# Designing a minibinder against eukaryotic peptide chain release factor subunit 1

The target is eukaryotic peptide chain release factor subunit 1.

Target sequence: MAEACRFETASSSPNMDVELWRVKKLIQSLDTARGNGTSMISLIIPQNGQLSIVNKMLTEEMGTAARIKSRVNRQSVQSAISSVQQRLKLYRTVPKNGLVIFCGTIITEEGKEKLINMDFEAYRPINRSLYHCDNKFHTELLRA

Starting binder: MSEEEREREEFVRRVRERLAAAERRIRRARPGDKARLRARLENLDALAILGGPDEGDARVEPEFRRLARMLQ

The two are predicted to dock like this:
């Protein structure tokens, strides 16, 4: 019974405004996060997406990452891709609204490096895919 | 180090102490369940890192309640 991480309460109860506020605040925080190099991965698998296709794409991205010249950046990118691959192994099928994964090392306001590795089911149905591996997280499909 | 930085670090430390306690309980879970539960812990850690003291408690508490239910 492995399920994607979901925000508390998905019902149309009186707490809907609080739930939406929490989602918006999380999206804002992800949108402002920045890292060094190009190892921050944003992956969105839409509803009805196929995990096998995404796994194949990530294997190809691993091969592409091997050509990165900077050893430190190459290792960070390869580690991030591997982390995403491990997260995908927890799923048999894509969650009903789609699956969202963010993985990467950010630089906090205090200047410290912190690893972010998280997945959750989309708050609302998503019908488009997204993959980026660069210096920021991409939240555009989660907004609106 | 500023007062805001100190408060943020203390908030993250408190959350990580709760995460460590949850991890000790996870060690008794079946091997297939351990990977899933650890992913949930990583989600909570990410929420704490991204949130900070003012918003972080509201963000992490529902997820701690969910994790506690999964451990029962």

Every structure and every change in binding described here is a computed prediction, not a measurement.

## The second helix and its flanks

Step 1 makes the replacements E5K and R36L in the starting binder, our first baseline. E5 grazes target E110, and R36 rests against target A2. With both, the binder is expected to bind about as tightly, so the baseline stays. K5 finds no steady partner, while L36 keeps the contact with target A2, suggesting that it needs no positive charge.

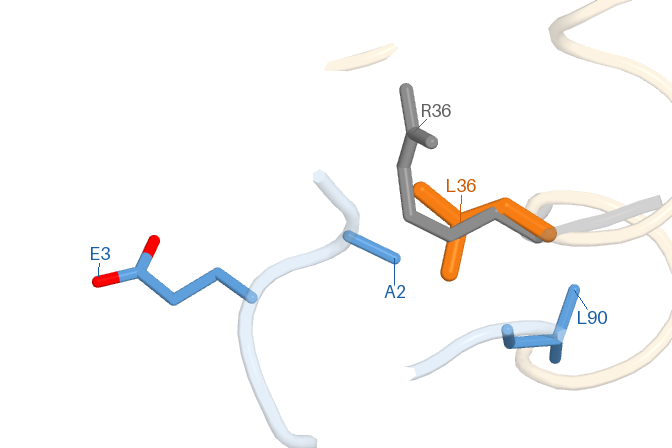
R36L near target A2, E3 and L90, with the old side chain gray, the new one orange and target residues blue. In every panel, a dashed line is a polar contact in that particular model; the text follows the consensus of the predictions, so the two can differ.

Step 2 combines E42Y and I49E on the second helix. E42 forms a salt bridge with target R87 and a hydrogen bond with target N117; I49 lies against target K114 and I116. Our calculations indicate that the pair disfavors complex formation. Y42 merely touches target N117, and E49 brings negative charge near target E110. Lost polar bonds and new repulsion could each contribute.

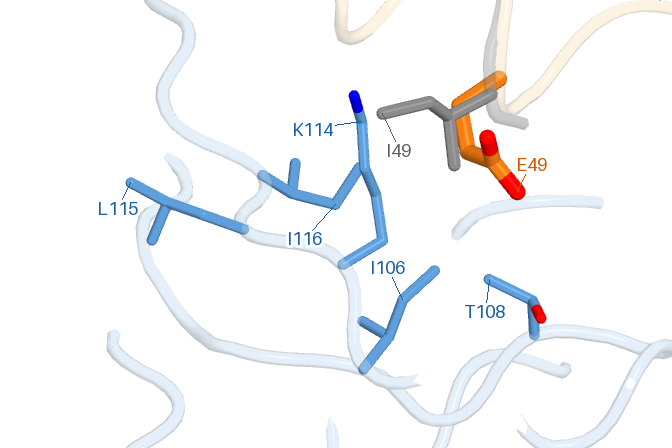
I49E beside target I106, K114 and I116.

Step 3 tries E42R and R59K. E42 bonds to target R87 and N117, while R59, on the third helix, touches target L26. The pair is predicted to render the binder far less potent at binding. No reliable bound structure emerges, although an arginine facing target R87 would plausibly turn attraction into repulsion.

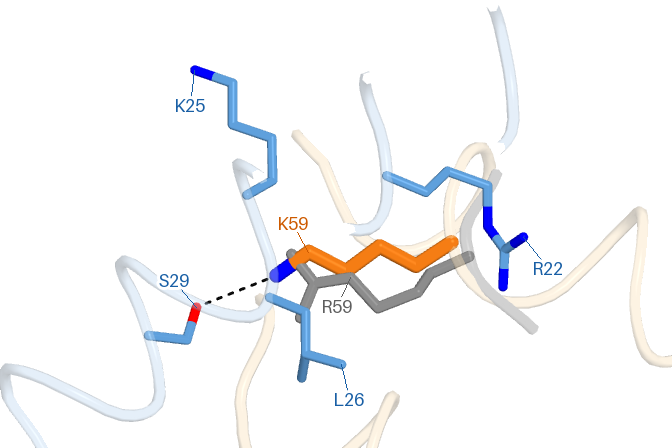
R59K near target R22, K25 and L26.

Step 4 pairs N43D with R59K, again changing the residue against target L26. N43 touches target C5 and M118 and hydrogen-bonds to target R87 and the backbone of target D119. The modelled complex seems much more loosely bound, and its geometry is uncertain. Aspartate lacks asparagine's hydrogen-bond donor, a possible cause, but R59K could contribute both here and in step 3.

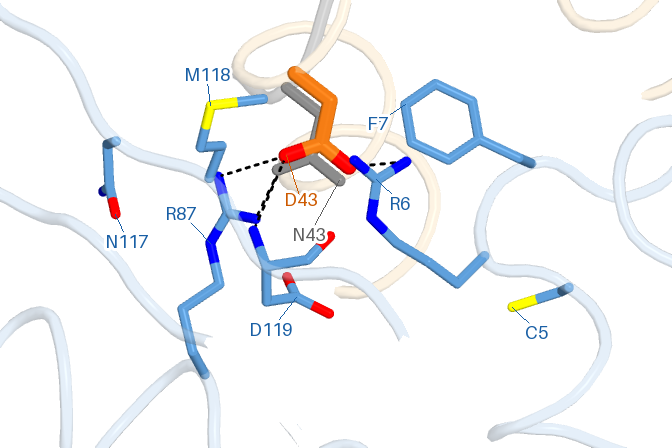
N43D among target R87, M118 and D119.

Step 5 introduces E5W and E55Y. E5 brushes target E110; E55 contacts target W21 and forms a salt bridge with target K25. The prediction places the variant level with the baseline, which is kept. W5 meets target E109, and Y55 lies along target R22 and K25, bonding to the former's backbone. These contacts may offset the lost salt bridge.

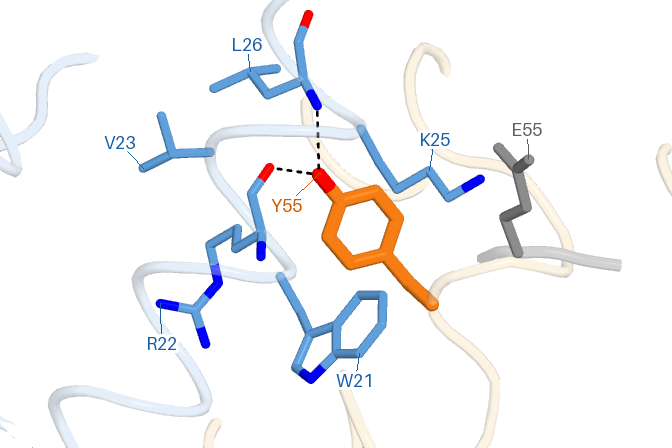
E55Y beside target W21, R22 and K25.

Step 6 makes I49M and L50W. I49 touches target K114 and I116, and L50 sits among target S29, L30 and I116. The binder is expected to bind about as tightly, and neither replacement is kept. M49 additionally reaches target I106 and W50 reaches target L26, so this largely hydrophobic patch appears to accept extra bulk without rewarding it.

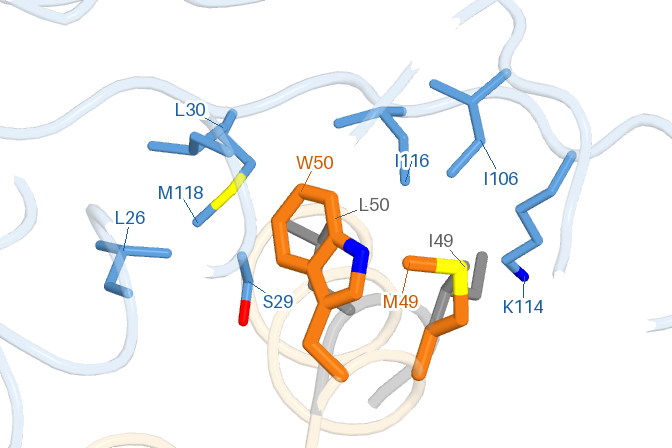
L50W and I49M against target L26, L30, I106 and I116.

## The first helix and the start of the third

Step 7 combines R16M with the loop replacement P53E. R16 lies near the similarly charged target K114, while P53 has no steady target contact. Our calculations indicate that the pair strongly favors complex formation, and both enter the baseline.

Neither new residue holds a target contact. Instead the binder shifts: its E7, L47 and L50 gain contacts with target W21, F7 and L26, respectively, while its R8 and E55 lose their salt bridges. Relief of repulsion or a loop freed from proline's constraint may be responsible; the two cannot be separated.

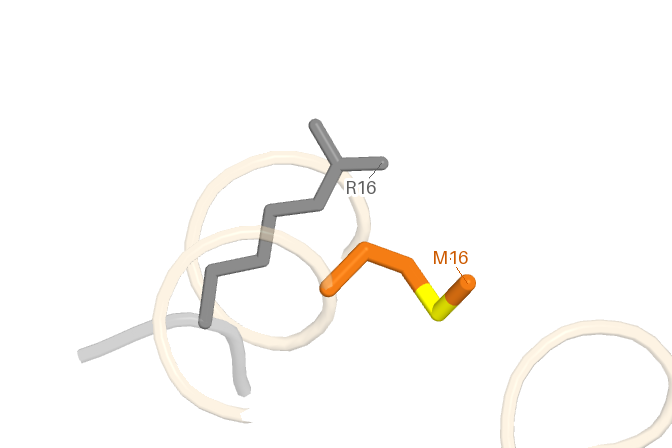
R16M, with the old binder superimposed on the new pose and no target residue close enough to draw.

Step 8 tries E7R and D54S. E7 now touches target W21 and pairs with target K25; D54 sits against the similarly charged target E110. The replacements are predicted to render the binder less potent at binding. In a shifted complex, R7 still touches target W21, but S54 has no lasting partner. Losing the salt bridge may outweigh any relief of repulsion.

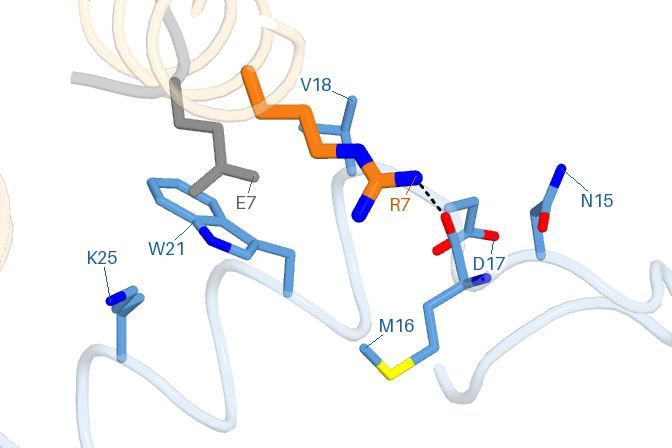
E7R near target D17, W21 and K25.

## The central face and its edges

Step 9 makes A39R and L47Q. A39 nestles against target R87 with a backbone hydrogen bond, and L47 contacts target F7, L26 and M118. The modelled complex seems far more loosely bound, with no dependable arrangement to inspect. Likely liabilities are a bulky cation beside target R87 and a polar amide on a hydrophobic surface.

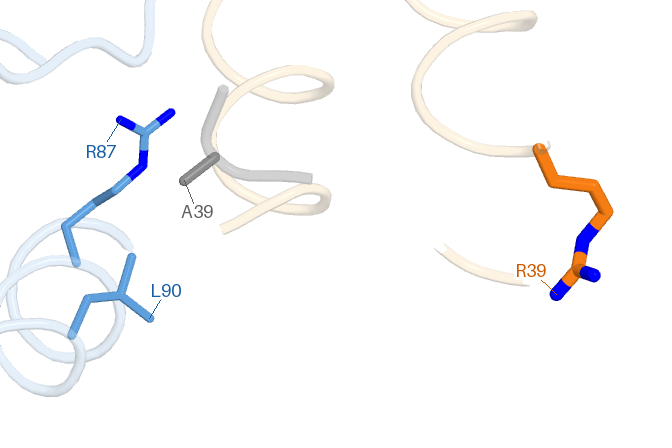
A39R near target R87 and L90, with the variant superimposed on the earlier design's pose.

Step 10 combines A39D and R40L, whose original residues touch target R87 and A4, respectively. The prediction places this variant below the baseline. The binder shifts, and D39 gains a salt bridge to target R87 but also approaches the acidic target D119; L40 only skims target R6. With both charges nearby, position 39 may suit a small neutral residue best.

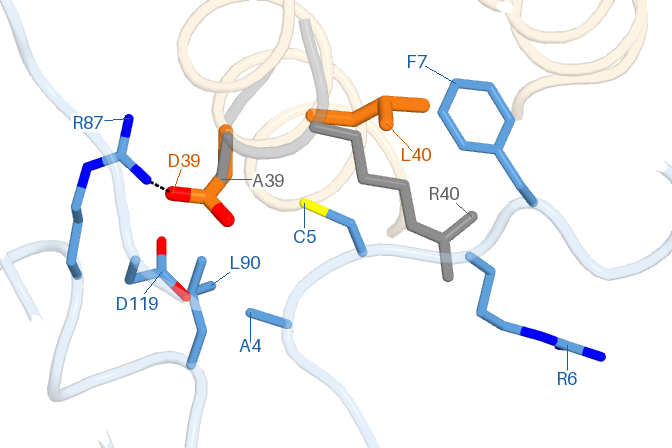
A39D and R40L near target R6, R87, L90 and D119.

Step 11 introduces R14Q and L50I. R14 grazes target V18, while L50 contacts target L26, S29, L30 and I116. The binder is expected to bind about as tightly, leaving the baseline unchanged. Q14 brushes target R22. I50 loses a backbone hydrogen bond to target S29 but keeps the same packing partners, which apparently suffices.

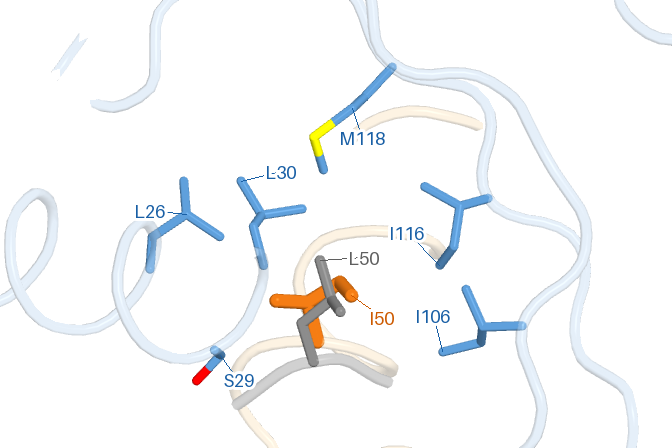
L50I among target L26, S29, L30 and I116.

Step 12 makes R40E and D57Y. R40 touches target A4, and D57, on the third helix, forms a salt bridge with target K114. Our calculations indicate that the pair favors complex formation, so both are carried forward. E40 has no steady partner, Y57 lies against target K114, and a shift lets binder D54 hydrogen-bond to the backbone of target E110. Aromatic packing along the lysine may help, but neither replacement is tested alone.

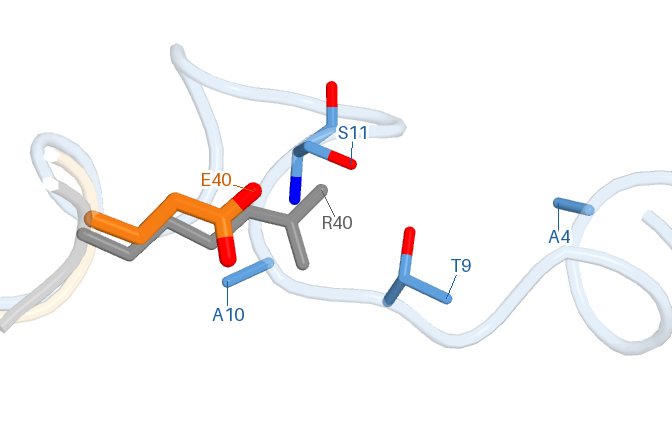
R40E near target A4, T9, A10 and S11.

Step 13 tries R18H and A46V. R18, on the first helix, forms a salt bridge with target D17; A46 fits against target I116 and M118. The pair is predicted to render the binder much less potent at binding. H18 touches target M16 instead, and V46 adds contact with target N117. The lost salt bridge may matter, as may a branched side chain crowding the target's strand.

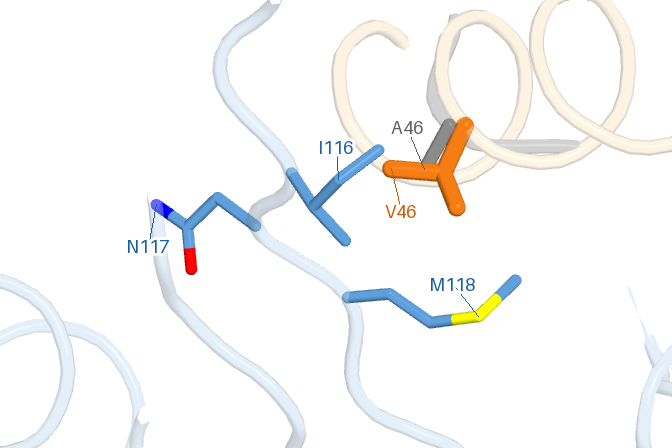
A46V against target I116, N117 and M118.

## The ends of the second helix

Step 14 combines R36D and L50Y. R36 now hydrogen-bonds to the backbone of target L90, and L50 contacts target S29, L30 and I116. The modelled complex seems far more loosely bound. D36 hardly reaches target L90, while Y50 extends to target L26, A33 and I106. The binder shifts, and its D54 loses the bond to target E110. Since tryptophan is tolerated in step 6, bulk alone is a weak explanation; the tyrosine hydroxyl or the new negative charge may be costly.

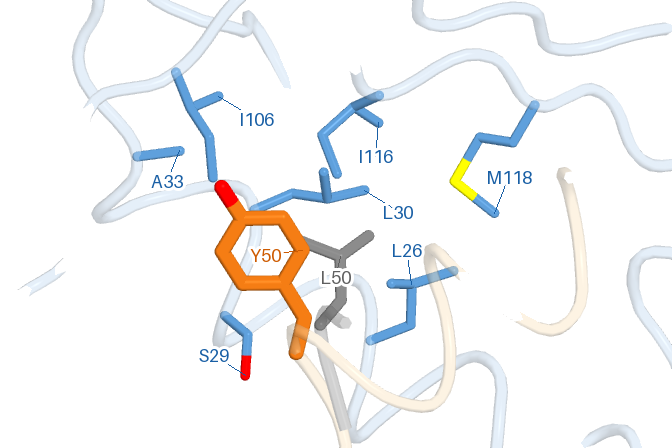
L50Y among target L26, L30, A33, I106 and I116.

Step 15 makes R18I and L50V. R18 pairs with target D17, and L50 meets target S29, L30 and I116. The prediction places the variant below the baseline. In the shifted complex, I18 touches target F7, while V50 retains leucine's partners. As in step 13, the missing salt bridge is a plausible cause, though valine may also fill the space less well.

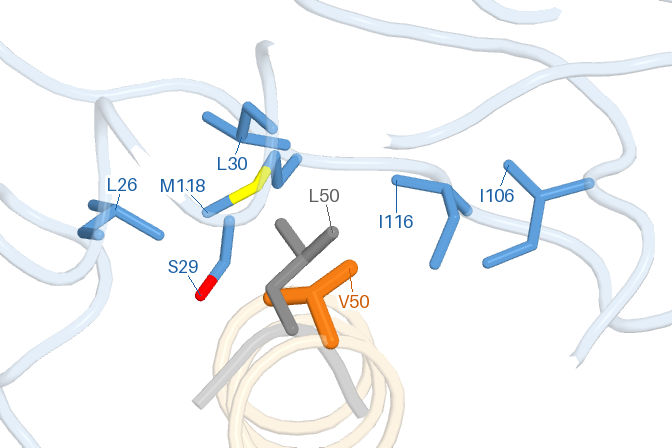
L50V beside target S29, L30 and I116.

Step 16 introduces R36F and D54T. The original residues hydrogen-bond to the backbones of target L90 and E110, respectively. The binder is expected to bind about as tightly, so the baseline stands. After a shift, F36 contacts target C5, F7 and L90, and T54 touches target E110. Added packing and reduced repulsion may balance the lost bonds.

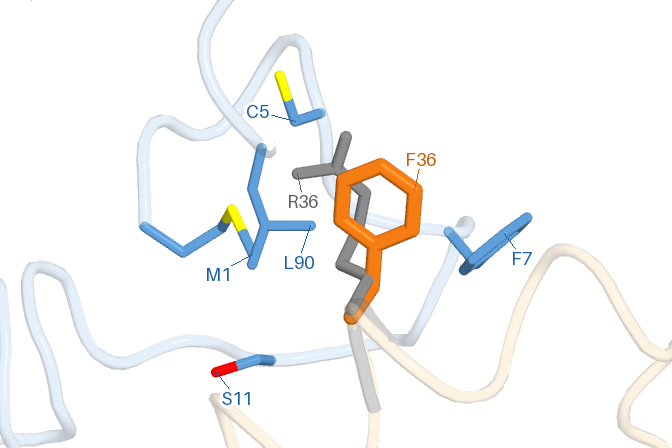
R36F near target C5, F7 and L90.

## Along the target's strand

Step 17 tries A35K and A46L. A35 lightly touches target L90, and A46 sits against target I116 and M118. Our calculations indicate that the pair strongly disfavors complex formation, and they yield no trustworthy bound structure. Together with step 13, this suggests little spare room at position 46, although neither step isolates it.

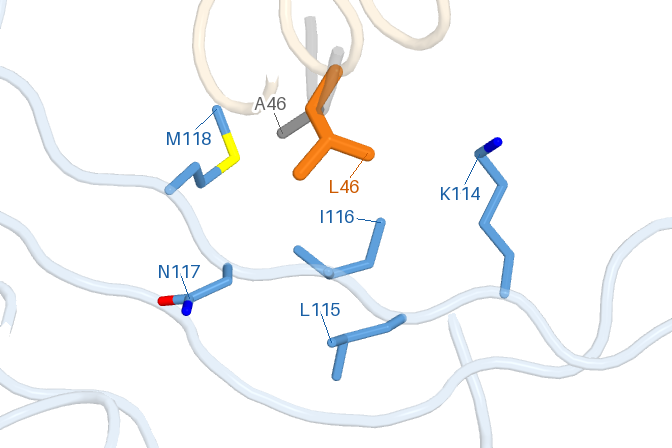
A46L beside target I116, N117 and M118.

Step 18 combines N43Q and I49R. N43 bonds to target R87 and the backbone of target D119, while I49 contacts target K114 and I116. The pair is predicted to render the binder far less potent at binding, and new contacts cannot be reliably assigned. Glutamine's extra length may misplace the amide, and arginine may repel target K114.

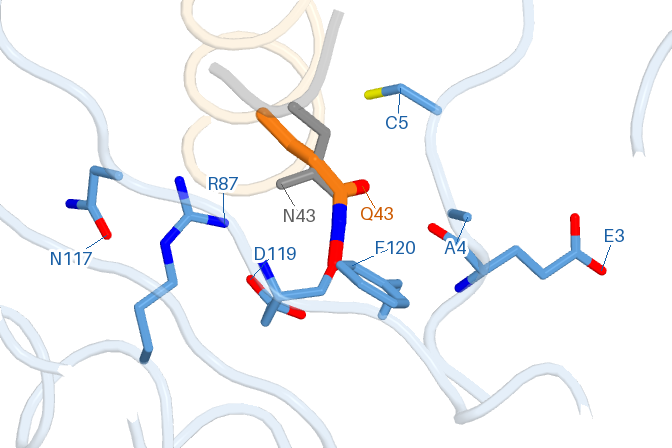
N43Q near target R87, N117 and D119.

## What the target wants from a binder

The best design is the baseline from step 12. It carries R16M, R40E, P53E and D57Y and is predicted to bind far better than the starting binder.

Final sequence: MSEEEREREEFVRRVMERLAAAERRIRRARPGDKARLRAELENLDALAILGGEDEGYARVEPEFRRLARMLQ

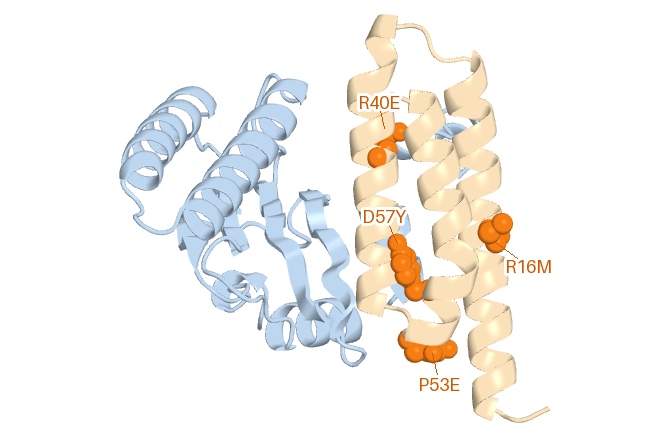
The whole final complex, with the target pale blue, the binder pale orange and side chains that differ from the start as orange spheres.

The predictions favor a binder whose second helix lies along the target strand from K114 to D119. Because replacements come in pairs, preferences at single positions remain inferences. The polar center appears to need E42 and N43, which bond to target R87, N117 and D119, flanked by the small A39 and A46. Binder L47, I49 and L50 supply hydrophobic packing around target L26, L30, I116 and M118, with methionine tolerated at 49 and isoleucine or tryptophan at 50.

Around this core, the predictions favor keeping binder R18 opposite target D17, a neutral residue at 16 together with E53, and Y57 against target K114 together with E40. Binder position 36 accepts arginine, leucine or phenylalanine. The predictions disfavor designs that enlarge binder position 46, put charge at 39 or 49, make 47 polar or disturb the bonds at 42 and 43. Extra contacts alone do not ensure tighter predicted binding.